Mutating a nanobody against a KEOPS complex subunit

Target, a KEOPS complex subunit from Thermoprotei: MRFSVIINLGLDDVDTAKAVSNALRPDDTDVPEGFSLKNYVINNSLIYVVNAVIDDSKKILTLNNVVDDILRHIILALSSIKSSR

Starting nanobody: QVQLVESGGGLVQAGGSLRLSCAASERTYSFAAAGWFRQAPGKEREFVAAILLRNGRTDYADSVKGRFTISRDNNKNTISLQMNSLKPEDTAVYYCAAFPRVPESSEIRIDLHWGQGTQVTVSS

The predicted pose of the binder on its target:
């Protein structure tokens, strides 16, 4: 079964989105087997995509941990961007 | 359409304490991750604290470690920031931000939500 988790982060401008994208760019050698992590910028938004092929219930727990870690890193990376308000 | 609402800000003397709370407009909102940020006039917004709700992991900016504590209040479904030993340099508008926990499905979309902010003023 294939799962897709799409994290959408709206930012003030495209330059901010690119800066956050570069800070969070996943390395393919660091991903669990069967997982694909990618991020890209569309307009002012950073889109972070996790794709996983889940063939047993243990990989659901792995997916949750991967997603949680990405969310944590996004929150930490927001510290250096301009106000989005 | 979910809104985050901060409360608990105000005026306090240096050395004092305040407790900020962040609540979602919908009672069924489930937090996956949350953070507090602050912005003083004329300065860039800075990270203060973050929490992961699955395991309770926390992260703090160096400038607040040992003084501030981020936590979840399960009874009120809120994210709190306890601020002790406050200093004038802690004066800022404080914002909460959060990602929701969504049900498992073959495709899940997670958006970041922001609050409107609450003013904290620490006088000498």

The site on the target spans a strand from Arg2 to Leu9, a helical face from Leu61 to Ser79, and the tail beyond it. The nanobody's CDR3 runs along the strand, pairing backbone to backbone. Its framework residues Phe37 and Phe47 cover the hydrophobic part of the helix, while CDR2 meets the charged target residues Asp68 and Arg72. Numbering is sequential along each chain, with no antibody scheme, and every mutation is in the nanobody.

All structures and binding effects here are predicted by a model, and none has been measured. Each round modifies the best design so far, initially the starting nanobody, and is compared with it.

Round 1 changes Asp59 to Ser and Glu107 to Asp. Predicted affinity falls sharply. Asp59 in CDR2 forms a salt bridge with target Arg72 and touches target Leu76, while Glu107 in CDR3 lies against target Ile6. The variant cannot be placed reliably on the target. Losing the charge pair is a plausible cause, but the shorter side chain at 107 may contribute.

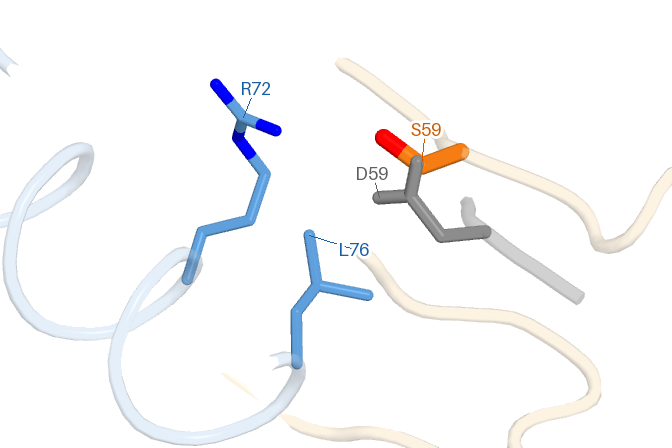
Asp59 to Ser near target Arg72 and Leu76, with the old side chain gray, the new one orange and target residues blue. These views use one predicted model apiece and draw its polar contacts as dashes; some don't hold up in repeat predictions, and the text doesn't count them.

Round 2 combines Gly35 to Arg with Phe99 to Ile, and the predicted effect is strongly negative. Gly35 in CDR1 only grazes target Ile75, whereas Phe99 in CDR3 bridges the target's strand and helix through Ile7, Leu71, Ile74 and Ile75. No dependable complex emerges. A charge beside this hydrophobic patch and the loss of the ring could each be costly.

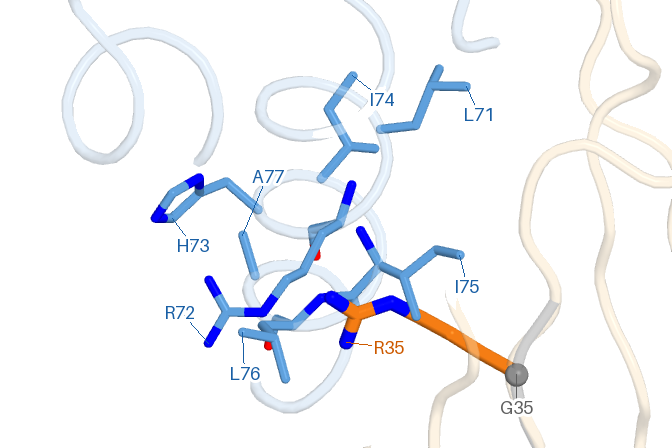
Gly35 to Arg beside the target helix from Leu71 to Ala77.

Round 3 tests Asp111 to His, which the calculation heavily disfavors. Asp111 in CDR3 scarcely reaches target Asn8, yet with histidine the binding mode becomes uncertain. So faint a contact does not explain the loss.

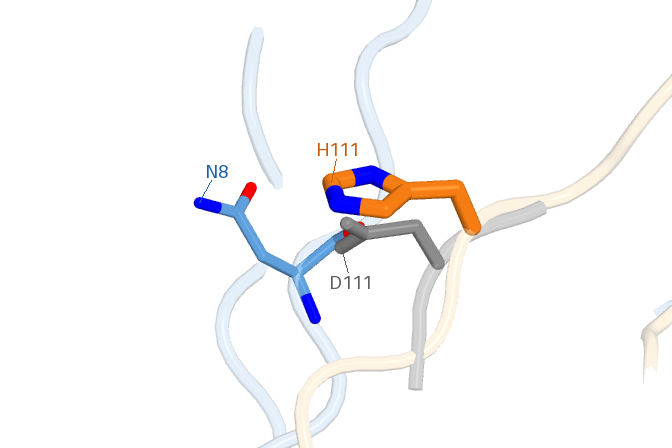
Asp111 to His next to target Asn8.

Round 4 changes Gly35 to Phe, and predicted affinity falls. The new ring rests on target Ile75 and Leu78, but the nanobody shifts. Some contacts appear elsewhere, while Phe37 loses target Ile75, Phe47 loses target Leu76 and Arg54 loses target Asn64. There seems to be too little room here for a large side chain, even a hydrophobic one.

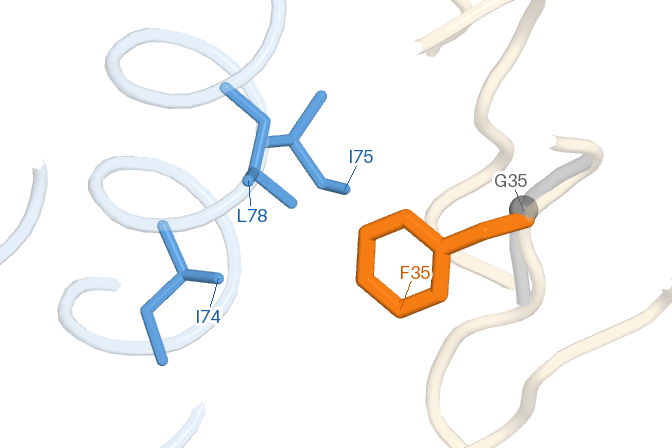
Gly35 to Phe with target Ile74, Ile75 and Leu78.

In round 5, Phe99 to Leu and Ser105 to Pro together have a large negative predicted effect. The model finds no convincing arrangement. Leucine may underfill the space between the target's strand and helix, and proline may distort CDR3 where Ser105 brushes target Phe3.

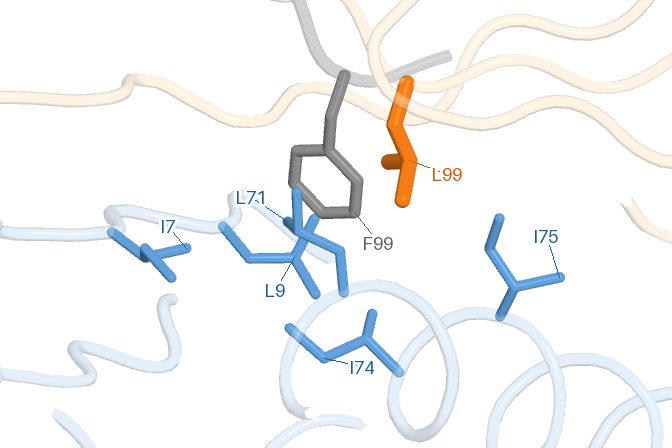
Phe99 to Leu among target Ile7, Leu9, Leu71, Ile74 and Ile75.

Round 6 pairs Arg101 to Leu with Ser105 to Ile. Predicted affinity is essentially unchanged. Arg101 gives up its salt bridge to target Asp68, and neither new side chain keeps a stable hold on the target. Elsewhere, gains include a backbone hydrogen bond from Leu112 to target Asn8, while Glu107 leaves target Ile6. The salt bridge appears dispensable, or at least replaceable. The starting nanobody remains the best design so far.

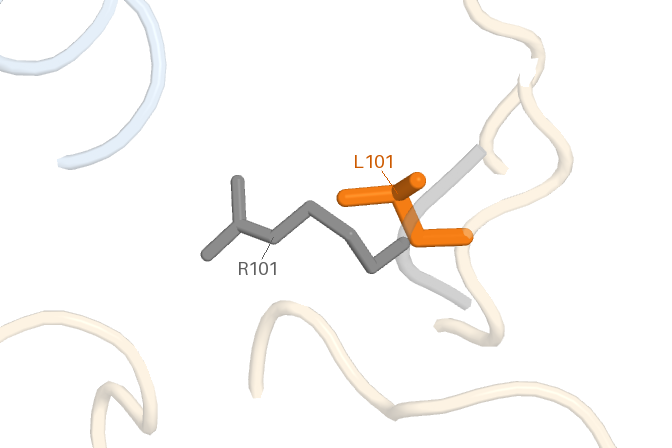
Arg101 to Leu, with no target residue near enough to be drawn.

Round 7 introduces Glu107 to Arg and Ile110 to Leu, and predicted affinity rises. Leu110 keeps the isoleucine's contacts with target Val5 and Ile7 and its backbone bonds to target Ile6 and Asn8, and also reaches Leu71 on the target helix. Arg107 trades contact with target Ile6 for a faint one with target Ser4. Leu112 gains a backbone bond to target Asn8 and touches target Leu78, though Phe47 and Asp59 lose some helix contact. Leucine's branching farther from the backbone may suit the groove between strand and helix, but the two effects cannot be separated. Both mutations are carried forward.

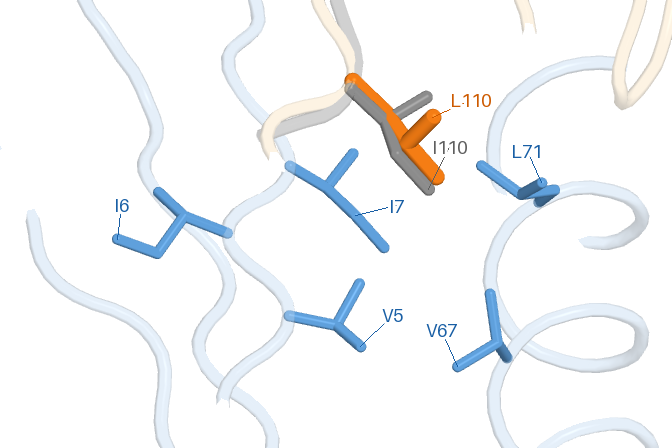
Ile110 to Leu with target Val5, Ile6, Ile7, Val67 and Leu71.

Round 8 changes Asp111 to Pro, and the predicted effect is strongly negative. Asp111 now lies against target Asn8, between two residues that bond to that asparagine's backbone. With proline, the complex is no longer well defined. Proline suits strands poorly, but histidine is also disfavored here, so the aspartate itself may help to shape the loop.

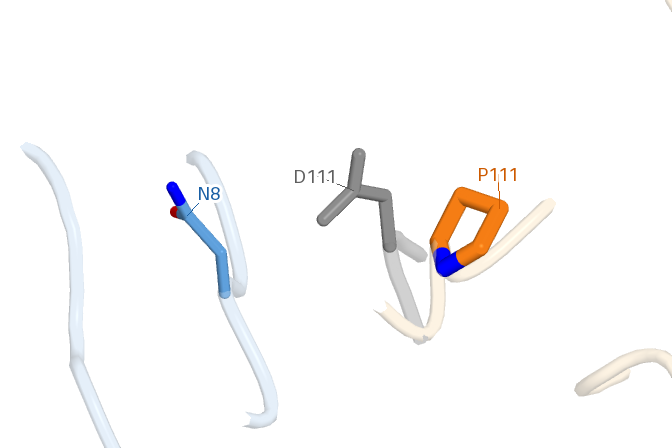
Asp111 to Pro beside target Asn8.

Round 9 brings together Gly35 to Asp and Ile108 to Thr. Predicted affinity drops steeply. Ile108 makes backbone hydrogen bonds to target Ser4 and Ile6 and sets its side chain against target Val5. The variant has no trustworthy placement. Both mutations put polar groups near hydrophobic target surface, so either could be responsible.

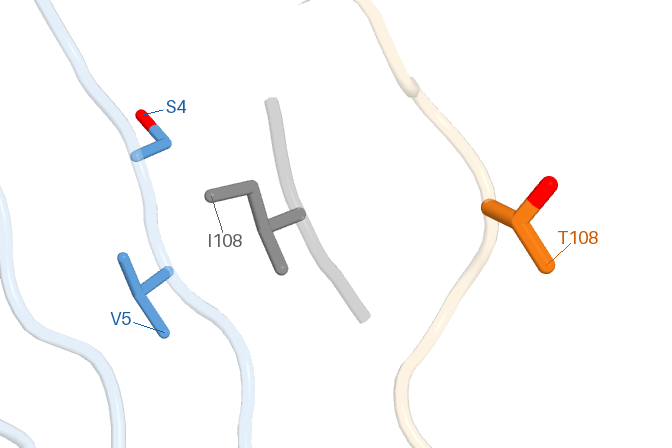
Ile108 to Thr near target Ser4 and Val5.

Round 10 tries Glu104 to Pro, with a neutral predicted effect. Neither residue engages the target consistently, which probably explains the tolerance at this point in CDR3. Nearby, Asp111 gains a hydrogen bond to target Asn8 while Leu112 loses target Leu78. The mutation is not kept.

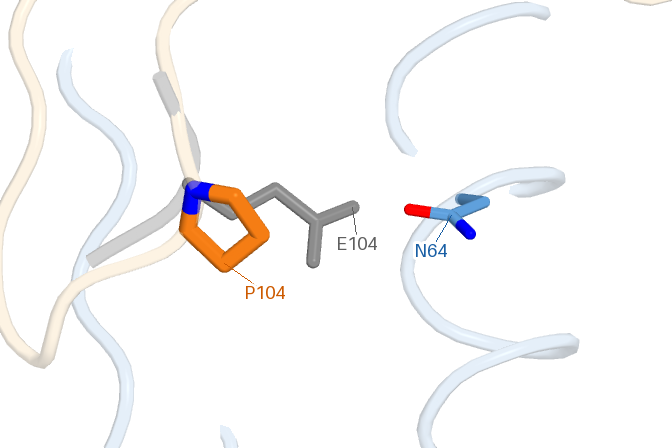
Glu104 to Pro, shown with target Asn64.

In round 11, Ala34 to Leu and Ile108 to Tyr are strongly disfavored by the calculation. Ala34 in CDR1 is at the very edge of contact with target Ile75, and Ile108 sits against target Val5. Enlarging both leaves the binding mode unresolved, perhaps through crowding within the nanobody or against the target strand.

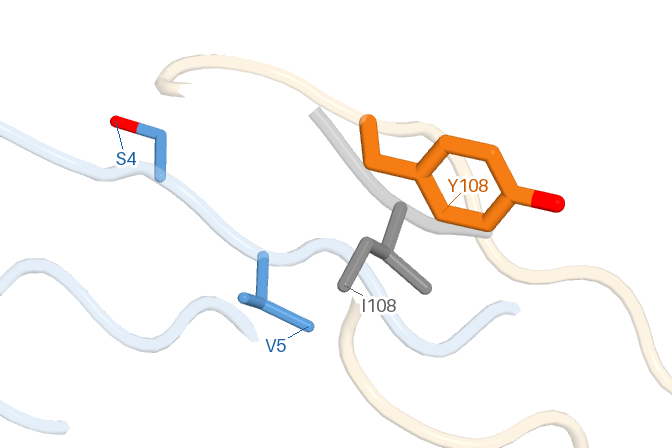
Ile108 to Tyr beside target Ser4 and Val5.

Round 12 changes Ala34 to Lys and Ile108 to Val. Predicted affinity falls a long way, and no reliable complex forms in the model. Valine is a mild substitute beside target Val5, which casts suspicion on the long, charged lysine. However, every substitution at 108 has come with a CDR1 mutation, so the cause stays open.

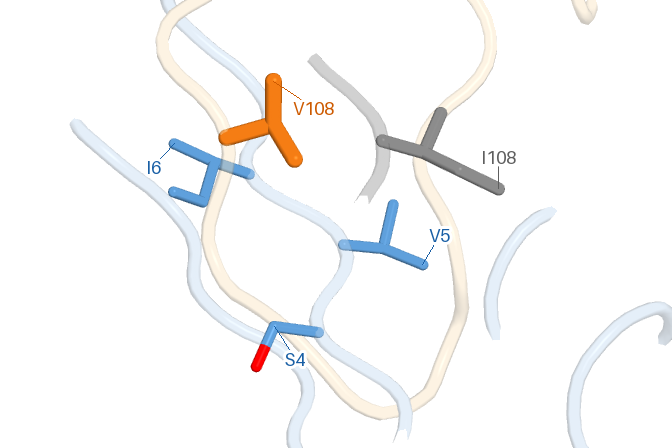
Ile108 to Val with target Ser4, Val5 and Ile6.

Round 13 combines Phe99 to Arg with Arg107 to His, for a large negative predicted effect. The model cannot settle on an orientation. Arg107 only skims target Ser4, so the likelier cause is a charge replacing the ring among target Ile7, Leu71 and Ile74.

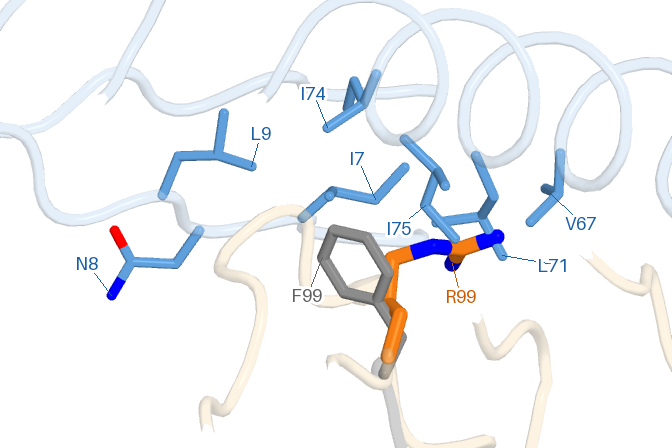
Phe99 to Arg among target Ile7, Leu9, Val67, Leu71, Ile74 and Ile75.

Round 14 changes Leu112 to Lys, and predicted affinity falls sharply. Leu112 bonds to the backbone of target Asn8 and nestles against target Leu9 and Leu78. With lysine, the placement is uncertain. The backbone bond is still chemically possible, so the loss probably reflects a poor side-chain match to those leucines.

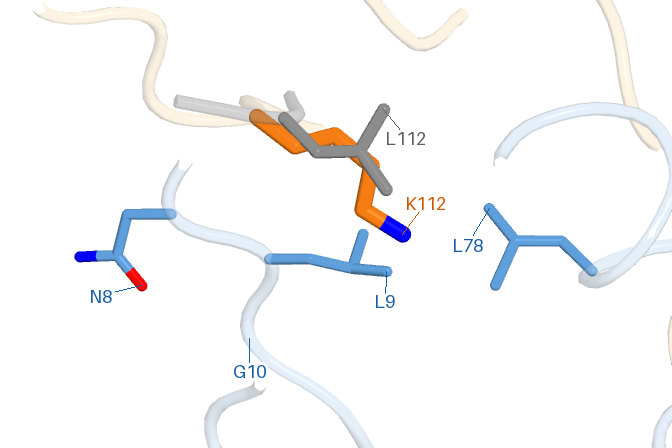
Leu112 to Lys near target Asn8, Leu9, Gly10 and Leu78.

Round 15 tests Ser106 to Gly. The predicted effect is positive. Both residues make the same backbone hydrogen bond to target Ser4, so the contacts do not account for the gain. Glycine's flexibility may ease the turn of CDR3 onto the target strand. The mutation joins Arg107 and Leu110 in the best design so far.

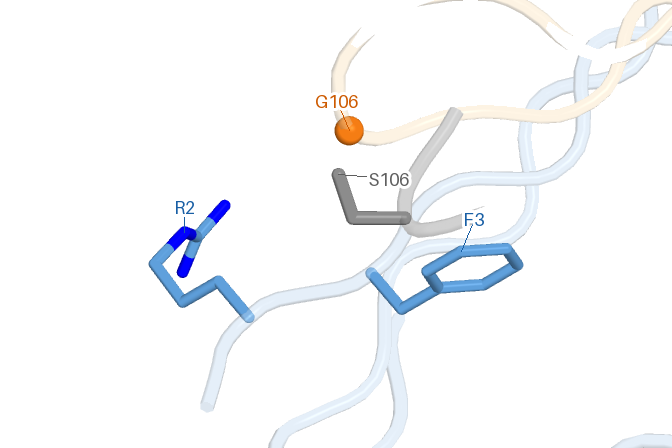
Ser106 to Gly near target Arg2 and Phe3.

Round 16 pairs Leu52 to Ser with Phe99 to Gly, and the calculation strongly disfavors the pair. Leu52 in CDR2 lies across target Asp68 and Arg72, while Phe99 now touches target Ile7, Leu9, Leu71 and Ile74. The variant finds no clear seat on the target, plausibly because so much nonpolar surface disappears at once.

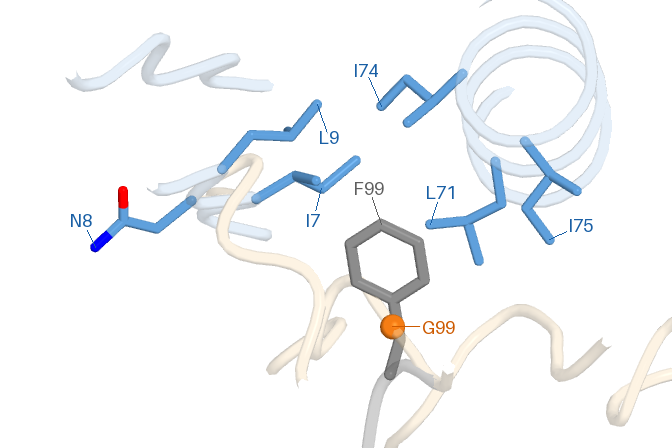
Phe99 to Gly with target Ile7, Leu9, Leu71, Ile74 and Ile75.

Round 17 changes Arg54 to Ser and Phe99 to Leu. Predicted affinity drops steeply. Arg54 in CDR2 touches target Asn64, hydrogen-bonds to target Asn65 and forms a salt bridge with target Asp68. Serine is short and uncharged, and leucine offers less surface than the ring at 99. Either could explain why the modelled complex becomes unreliable.

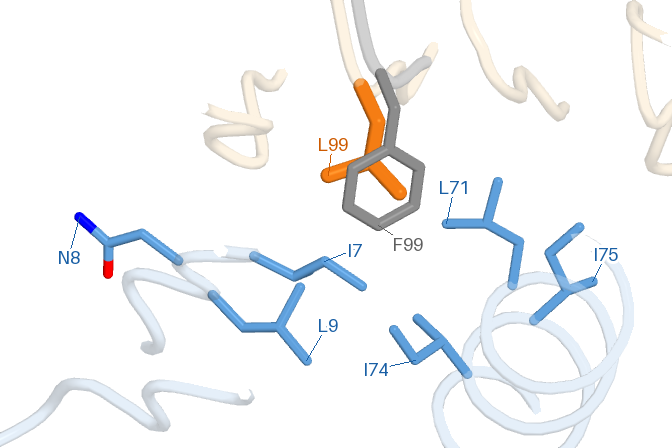
Phe99 to Leu facing target Ile7, Leu9, Leu71, Ile74 and Ile75.

In round 18, Arg54 to Ser and Leu112 to Ile have a strongly negative predicted effect, with no well-defined complex. Isoleucine stays hydrophobic but presents a different shape to target Leu9 and Leu78. Arg54 to Ser is shared with the previous round, which suggests, without proving, that the arginine's reach toward target Asp68 matters.

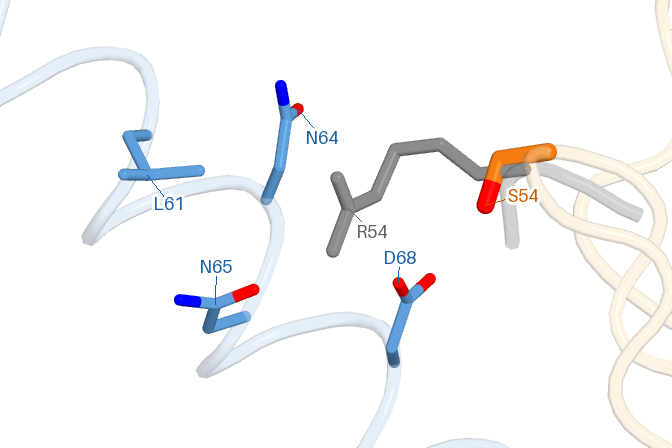
Arg54 to Ser near target Leu61, Asn64, Asn65 and Asp68.

Round 19 combines Asn55 to Ser with Pro103 to Arg, and predicted affinity rises. Position 55 in CDR2 only brushes target Asp68 before and after, and neither residue at 103 holds a lasting target contact. Elsewhere, Arg107 settles against target Ile6, and framework Arg45 meets target Lys82 despite their like charges. The contacts give no clear explanation, and any benefit may come indirectly from loop shape. Both mutations are kept.

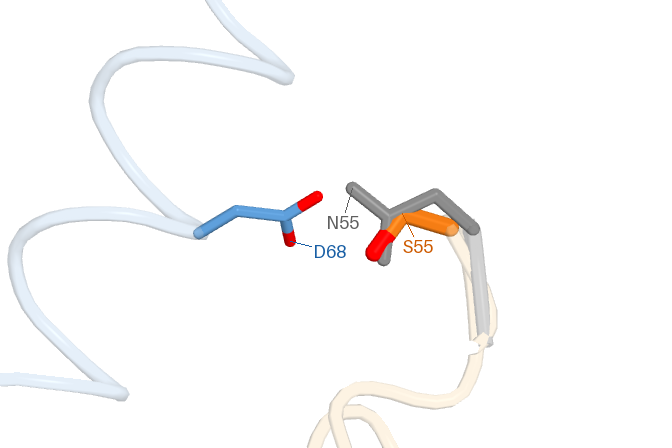
Asn55 to Ser beside target Asp68.

This design is the overall best, with a confidently modelled interface and a predicted affinity far above the start. It carries Asn55 to Ser, Pro103 to Arg, Ser106 to Gly, Glu107 to Arg and Ile110 to Leu.

Final nanobody: QVQLVESGGGLVQAGGSLRLSCAASERTYSFAAAGWFRQAPGKEREFVAAILLRSGRTDYADSVKGRFTISRDNNKNTISLQMNSLKPEDTAVYYCAAFPRVRESGRIRLDLHWGQGTQVTVSS

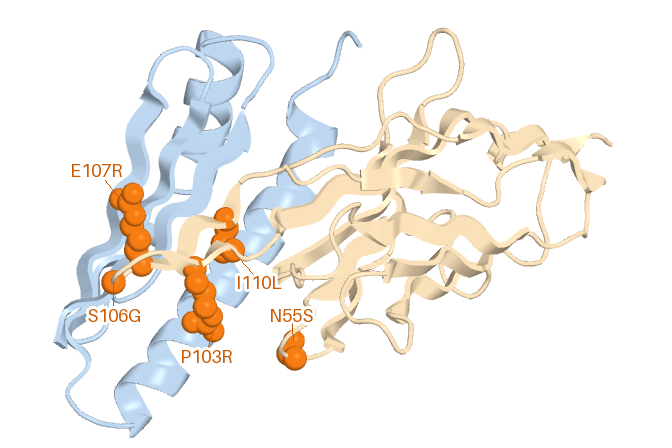
The whole final complex, with the target pale blue, the nanobody pale orange and the side chains that differ from the start as orange spheres.

For this target, the predictions favor a binder that extends the strand and fills the hydrophobic groove beside it. Nanobody positions 106, 108, 110 and 112 supply backbone hydrogen bonds to target Ser4, Ile6 and Asn8. Glycine is preferred to serine at 106, and Ile108, Leu110 and Leu112 provide the aliphatic side chains. Phe99 spans target Ile7, Leu71 and Ile74, and every variant lacking it is disfavored, although each has a second mutation.

Along the target helix, the favored design keeps Phe37 and Phe47 over Ile75 and its neighbors. In its CDR2, nonpolar Leu52 covers the target's charged patch, acidic Asp59 pairs with target Arg72, and long Arg54 reaches target Asn64, though it no longer forms a salt bridge with target Asp68. Support for these CDR2 choices comes only from paired mutations.

The predictions argue against bulk at nanobody position 35, charge at 112 and replacing Asp111 with histidine or proline. With less certainty, they also discourage large or charged side chains at 34 and charge at 35 or 99. The most room for variation appears to lie in CDR3 from 101 to 105, which makes little steady contact with the target.